Designing a minibinder against a Megasphaera elsdenii PAS domain

The target was a PAS domain-containing protein from Megasphaera elsdenii, and the sequence used may represent just one domain of it.

Target sequence: MMSSILSHVTDGIILYAKGGAIYHINKRAASFLGIPVTTKNMRDIFPDWTEGSSPSFHETILQRPPYTLIANSDFFLMDSTSHYILTIRDVTELQRLEKISAINSPRRV

Starting binder, a 78-residue helical minibinder: SEEEKEEFEKFKKKVVKELEKELEEVKKKVDLSDPESRRLVKIMTHLIMLAEDSENLSEKDFKLIVKKFKEVKKQVLQ

Computed backbone of the complex, before any changes:
């Protein structure tokens, strides 16, 4: 039962090229980011995206109301071309719970 | 046609199940204490997740995702 609710099973995913051209974006990612599944470039999502210095996402918090998201990026080679994958996890409810817990937690002190 | 769309959706589900089996076999063969192997296996996992969210995925794009999965599989097994 718990395994069928794992957040990574329902993660948002974007597959893209080094320069930001999007090969594919799943429905989850489109929903989380408020963009069409037909979005063509990462710069349409992240305005500070620059060619040659793609942002690195390592447990990176994205605020896209109503969502709070965690993003991670990685890459692989195909036919000598770098392909990049961005994963996006919805942590909105977890962040609300942590915020409430931090207010009342001795650890915060 | 609708008949062709339904056949394609059944085909996609069948292929995704095969990719899941391939991933499990790769996990048995590779040394997961090796960081690069873990990284590539994680990418294979994410490619399956992308293929599973394929309701509006064109046949061309689906085949490209499968091709990418197979390429990463080759890299992790070499």
């Amino acid at each position: 039962m718990m395994s069928s609710i794992l957040s990574h099973v329902t993660d948002g995913i974007i597959l893209y090229a080094k320069g930001g051209a999007i090969y594919h974006i799943n429905k989850r990612a489109a929903s989380f980011l408020g963009i069409p599944v037909t979005t063509k470039n990462m710069r349409d999502i992240f305005p500070d995206w620059t060619e040659g210095s793609s942002p690195s996402f390592h447990e990176t918090i994205l605020q896209r109301p109503p969502y709070t998201l965690i993003a991670n990026s990685d890459f692989f080679l195909m036919d000598s071309t770098s392909h990049y994958i961005l994963t996006i996890r919805d942590v909105t409810e977890l962040q609300r719970l942590e915020k409430i817990s931090a207010i009342n937690s001795p650890r915060r002190v | 046609s609708e008949e062709e769309k339904e056949e394609f959706e059944k085909f996609k589900k069948k292929v995704v199940k095969e990719l899941e089996k391939e991933l499990e076999e790769v996990k048995k063969k590779v040394d997961l204490s090796d960081p690069e192997s873990r990284r590539l296996v994680k990418i294979m996992t994410h490619l399956i997740m992308l293929a599973e969210d394929s309701e509006n995925l064109s046949e061309k794009d689906f085949k490209l995702i499968v091709k990418k999965f197979k390429e990463v599989k080759k890299q992790v097994l070499q």

The site lay mostly on the target's strands, where I13, L15, F76, M78 and I85 formed a nonpolar surface. Polar residues such as H24, N26, K27, D74 and D79 lay around it, and the binder approached with its second and third helices and the loop between them. Nothing was tested in an assay, so all structures and effects on binding are a model's predictions. Each candidate was made from and compared with the parent sequence, meaning the best design up to that point.

Candidate 1. The replacement I65V, in the binder's third helix, lowered predicted affinity. I65 had rested against the target's H24, whereas the valine version could not be placed on the target with confidence. Valine is one carbon shorter, so lost reach is a possible explanation, though an uncertain structure could not confirm it. The parent sequence stayed as it was.

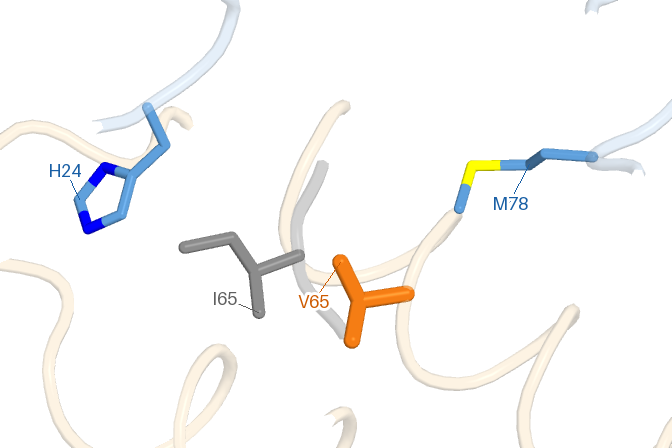
Binder replacement I65V near target H24 and M78, with the old side chain gray, the new one orange and target residues blue. In every panel, a dashed line is a polar contact in that particular model; the text follows the consensus of the predictions, so the two can differ.

Candidate 2. V72E, also in the third helix, was strongly disfavored by the calculation. V72 had lain against the ring of the target's F76, and with glutamate there the model found no reliable arrangement for the complex. A carboxylate gives up water at a cost that a phenyl ring does little to repay, which probably explains the result. Valine was kept.

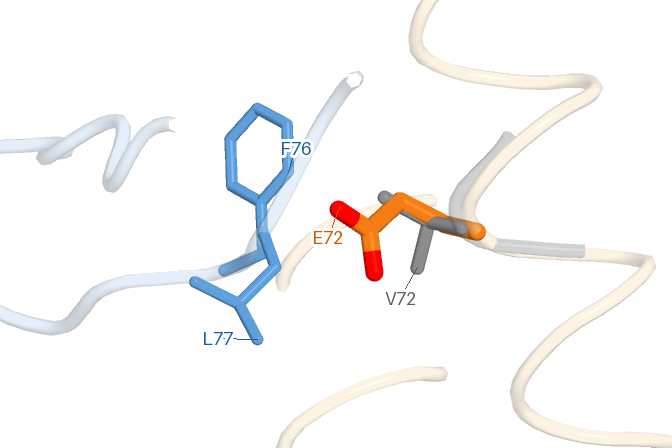
V72E beside target F76 and L77, with the variant laid onto the earlier design's pose.

Candidate 3. With L50R in the second helix and D61Q in the third, predicted affinity was much lower. L50 had nestled against the target's I13 and L15, while D61 only grazed the target's H24. The new binding geometry was uncertain. Pressing a charged arginine onto nonpolar side chains seemed the likelier problem, but the replacements were not tested separately, and neither was retained.

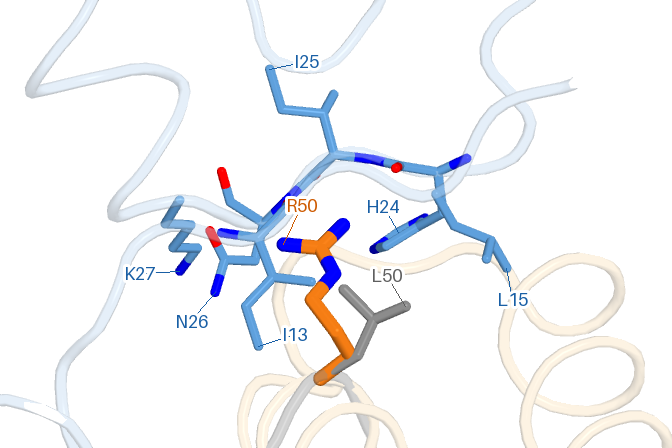
L50R among target I13, L15 and H24 through K27, with the variant superimposed on the earlier design's pose.

Candidate 4. I43V, in the second helix, left predicted affinity about the same. Isoleucine had touched the target's D74 and F76, and the shorter valine held on to F76 alone. Binder M49 also lost its contact with target H8. Those losses apparently mattered little while a nonpolar side chain still met the aromatic ring. With nothing gained, I43 remained.

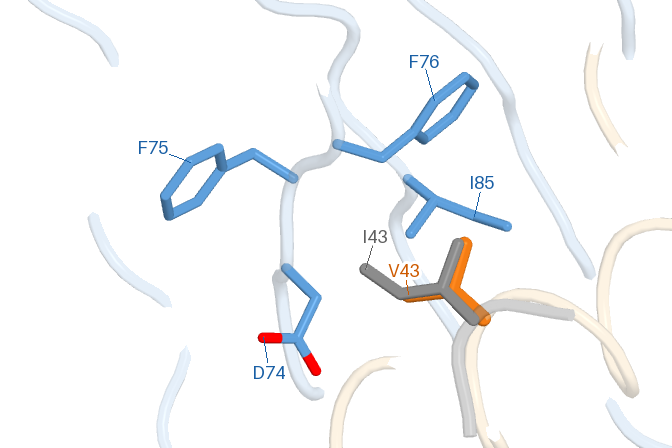
I43V with target D74, F75, F76 and I85.

Candidate 5. L47Y, one turn along the same helix, was expected to reduce affinity. Leucine had made only glancing contact with the target's L15, F76 and I85, and the tyrosine variant had no dependable placement. A light contact need not mean spare room: the rigid ring may have been too bulky, or its hydroxyl poorly suited to these nonpolar surroundings. Leucine stayed.

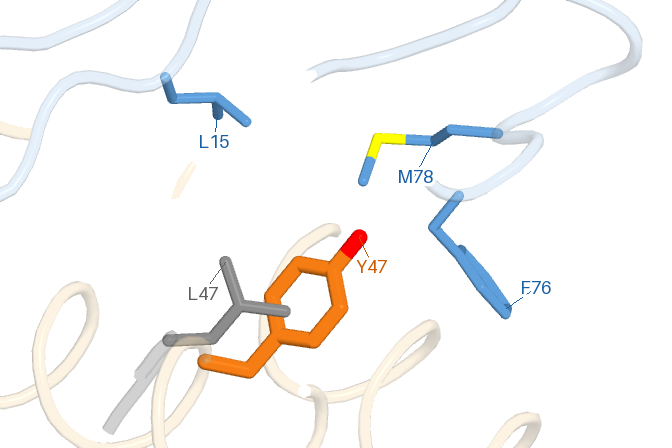
L47Y facing target L15, F76 and M78.

Candidate 6. The calculation favored K68L, in the third helix. Lysine had stretched across the target's L15, F76, M78 and H83 and formed a hydrogen bond with H83. Leucine gave up that bond and the F76 contact but still lay against L15, M78 and H83. Nearby, binder L64 gained contact with target Y23, while binder I65 left target H24. Removing a charge from a largely nonpolar patch was plausibly worth more than the hydrogen bond. This candidate became the parent sequence.

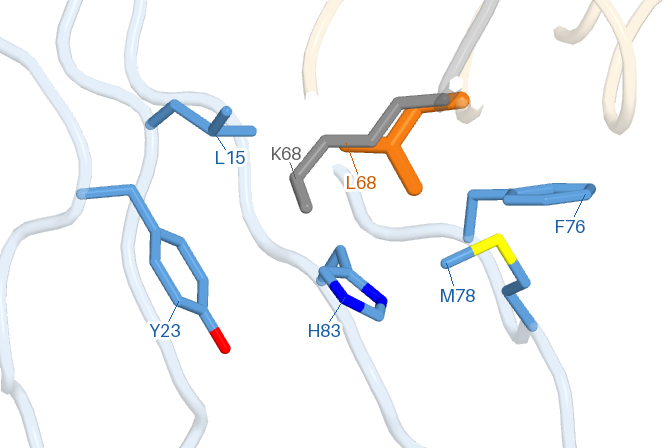
K68L surrounded by target L15, Y23, F76, M78 and H83.

Candidate 7. Predicted affinity fell sharply with L50F. In the new parent sequence, this second-helix leucine contacted the target's H24 and N26 as well as I13 and L15. With phenylalanine, the model could not settle on a trustworthy complex. Both residues are hydrophobic, so the result suggested that size and shape also mattered here, with a broad ring fitting poorly. L50 was retained.

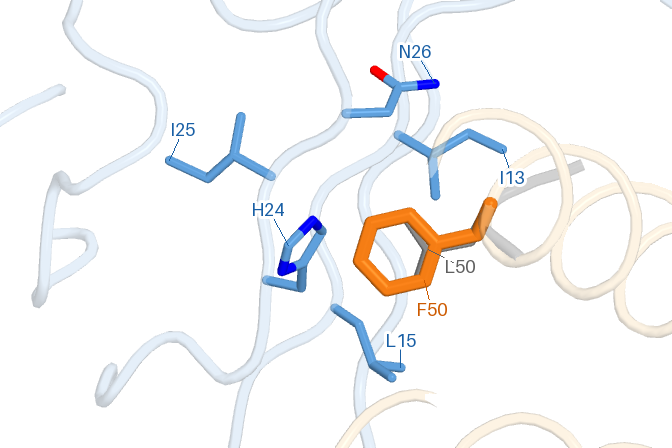
L50F next to target I13, L15, H24, I25 and N26.

Candidate 8. E71I, in the third helix, was expected to reduce affinity greatly. Glutamate had lain against the target's F76 and M78, but isoleucine reached only M78. Binder L68 also lost target H83, although binder M49 picked up target V9. These shifts did not fully explain so large a drop. Perhaps the longer, flexible glutamate could cover the patch while leaving its charge in water. It stayed in place.

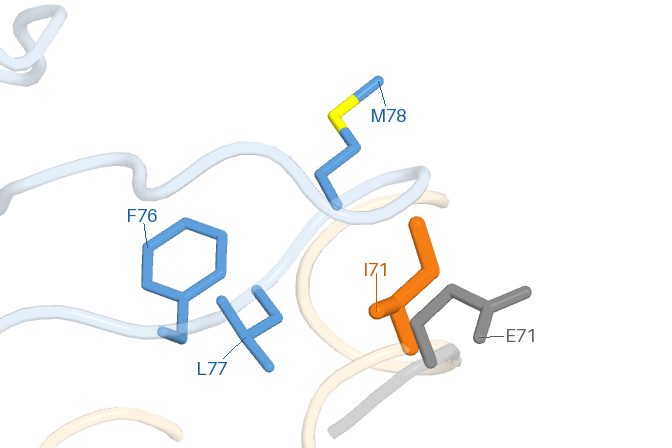
E71I alongside target F76, L77 and M78.

Candidate 9. R39K, in the second helix, was heavily disfavored by the calculation. Arginine had formed a salt bridge with the target's D74 and a hydrogen bond to the backbone of F75. Lysine still touched D74 but made neither bond. Farther away, binder L50 lost target L15 and H24, and binder D53 lost target N26, while binder M49 gained target V9 and binder K67 paired with target D79. Positive charge alone seemed insufficient, probably because arginine's wide guanidinium group can engage a carboxylate and a backbone carbonyl together. R39 was kept.

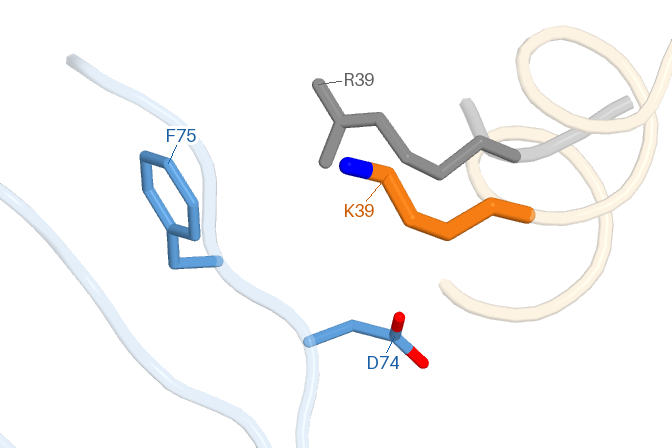
R39K opposite target D74 and F75.

Candidate 10. Together, H46L in the second helix and D61T in the third were expected to enhance affinity. In the parent sequence H46 had contacted the target's T87, and leucine reached I85 as well. Residue 61 merely brushed target Y23 and H24, both before and after. Binder K67 gained a salt bridge to target D79, while binder L47 lost target I85 and binder M49 lost target D11. Better nonpolar packing at 46 was a reasonable explanation, but the credit could not be divided between the replacements. Both were carried forward.

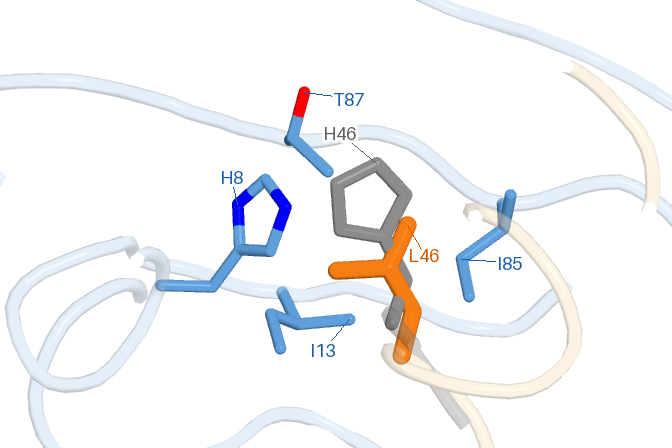
H46L with target H8, I13, I85 and T87.

Candidate 11. Predicted affinity was lower with D53T and L57A, both in the binder's connecting loop. D53 had only skimmed the target's H24, N26 and K27, and threonine made a hydrogen bond to N26. However, alanine hardly reached target H24, which L57 had covered, and the salt bridge from binder K67 to target D79 disappeared. The new bond may not have repaid these losses, though neither replacement was isolated. Both were discarded.

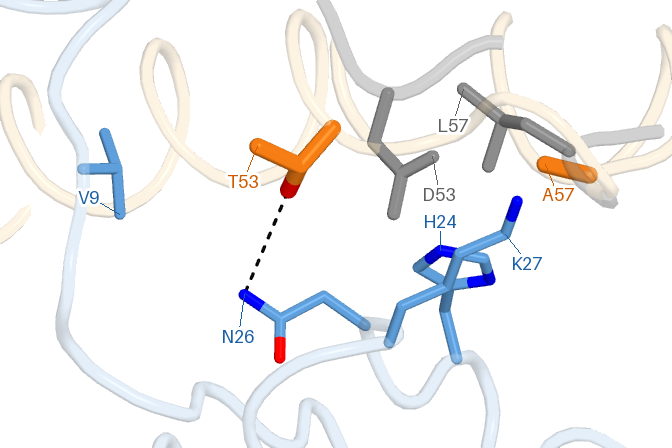
D53T and L57A near target V9, H24, N26 and K27.

Candidate 12. E55D in the loop and K67R in the third helix made little difference to predicted affinity. Aspartate preserved the salt bridge to the target's K27, though without glutamate's additional packing against it. Arginine, like lysine, lay on target M78 and paired with D79. These peripheral charge pairs appeared tolerant of a change in side chain, at least in combination. The parent sequence was unchanged.

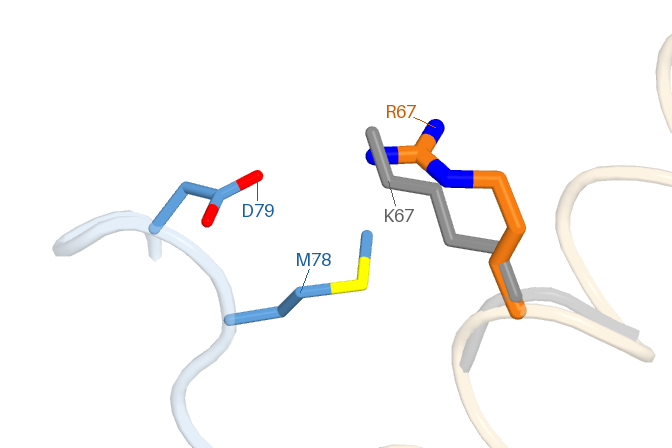
K67R beside target M78 and D79.

Candidate 13. L68M, in the third helix, raised predicted affinity substantially. Methionine kept leucine's contacts with the target's L15, M78 and H83 and extended to Y23 and F76. Binder L47 and I65 also settled against target L15. A long, flexible, uncharged side chain probably filled this hollow more completely, combining reach like lysine's with nonpolar character like leucine's. The candidate became the parent sequence.

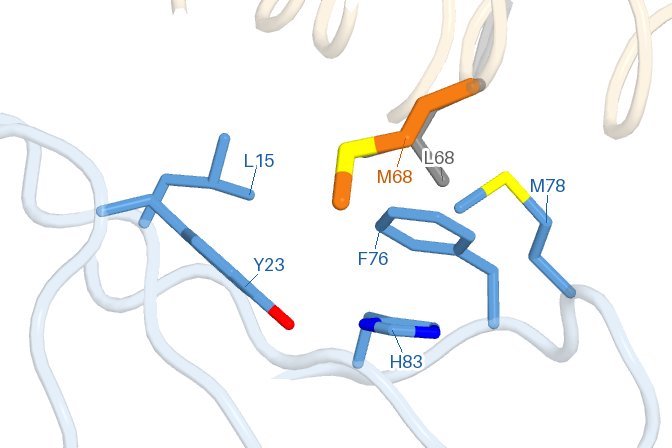
L68M amid target L15, Y23, F76, M78 and H83.

Candidate 14. M68Q gave a much lower predicted affinity. Glutamine still touched the target's L15, F76 and M78 and formed a hydrogen bond to H83, but it missed Y23. Binder L47 and I65 withdrew from target L15, and binder K42 from target H8. Glutamine is close to methionine in length, so its polar amide was the likely liability. As with lysine, bonding to H83 seemed a poor exchange for nonpolar packing. Methionine remained.

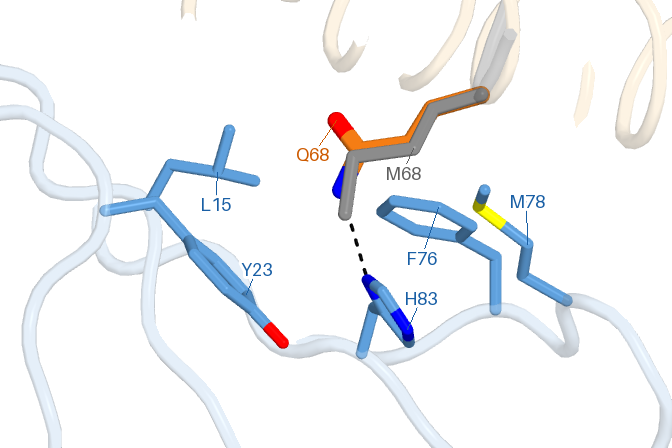
M68Q among target L15, Y23, F76, M78 and H83.

Candidate 15. M68F with V76L, both in the third helix, was neither clearly favored nor disfavored by the calculation. Phenylalanine matched methionine's contacts with the target's L15, Y23, F76, M78 and H83. Binder residue 76 had no consistent contact with the target in either form, and the salt bridge between binder K67 and target D79 was lost. The hollow thus appeared able to accept an aromatic ring, but the pair was not adopted.

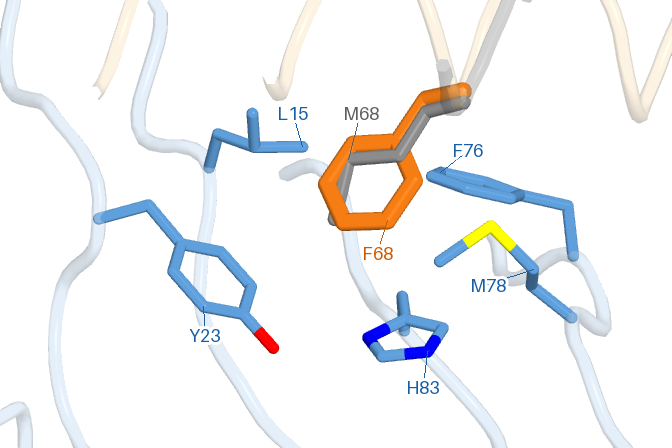
M68F set against target L15, Y23, F76, M78 and H83.

Candidate 16. R39I in the second helix and M68I in the third were expected to reduce affinity considerably. I39 scarcely met the target's D74 and lacked arginine's salt bridge and backbone hydrogen bond. I68 retained target L15, F76 and M78 but missed Y23 and H83. Binder K42 left target H8 and formed a salt bridge with D74, while binder L47 and I65 lost target L15. Either replacement could have caused the decline, and neither was kept.

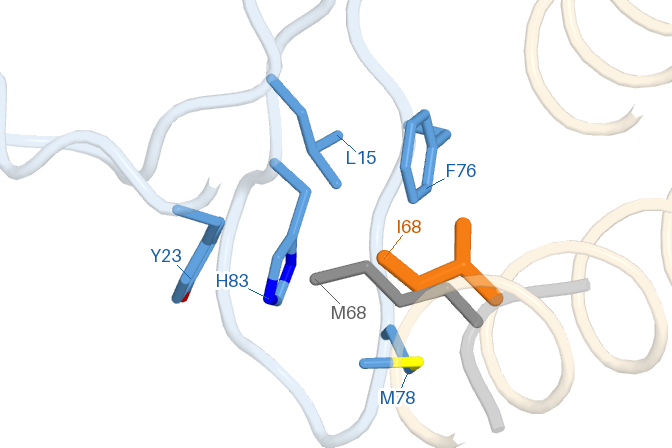
M68I with target L15, Y23, F76, M78 and H83.

The best design was candidate 13, which differed from the start by H46L, D61T and K68M. Its predicted affinity was much higher than that of the starting binder, and its interface was modelled with confidence.

Final binder: SEEEKEEFEKFKKKVVKELEKELEEVKKKVDLSDPESRRLVKIMTLLIMLAEDSENLSEKTFKLIVKMFKEVKKQVLQ

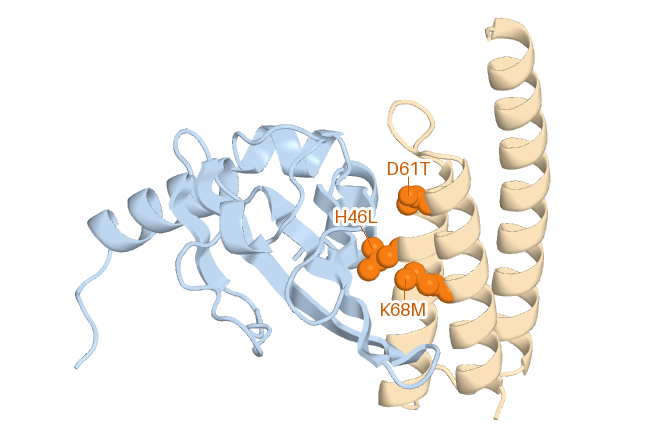
The whole final complex, with the target pale blue, the binder pale orange and side chains that differ from the start as orange spheres.

For this target, the predictions favored close nonpolar packing on the strands, bordered by polar bonds. Binder position 68 did best with a large hydrophobic side chain spanning target L15, Y23, F76, M78 and H83: methionine, or apparently phenylalanine. Aliphatic residues at binder positions 43, 47, 50, 65 and 72 covered target I13, L15, F76 and I85, and leucine at 46, introduced together with T61, met target I85 and T87. Around that core, the calculation preferred arginine at 39 for target D74 and the F75 backbone, and glutamate at 71. The acidic residue at 55 and the basic one at 67, facing target K27 and D79, seemed more adaptable.

The predictions argued against a polar side chain at 68, a charge at 72 and probably at 50, aromatic rings at 47 or 50, and shortening I65. They also cautioned against seemingly safe changes, such as lysine for R39 or the more hydrophobic isoleucine for E71.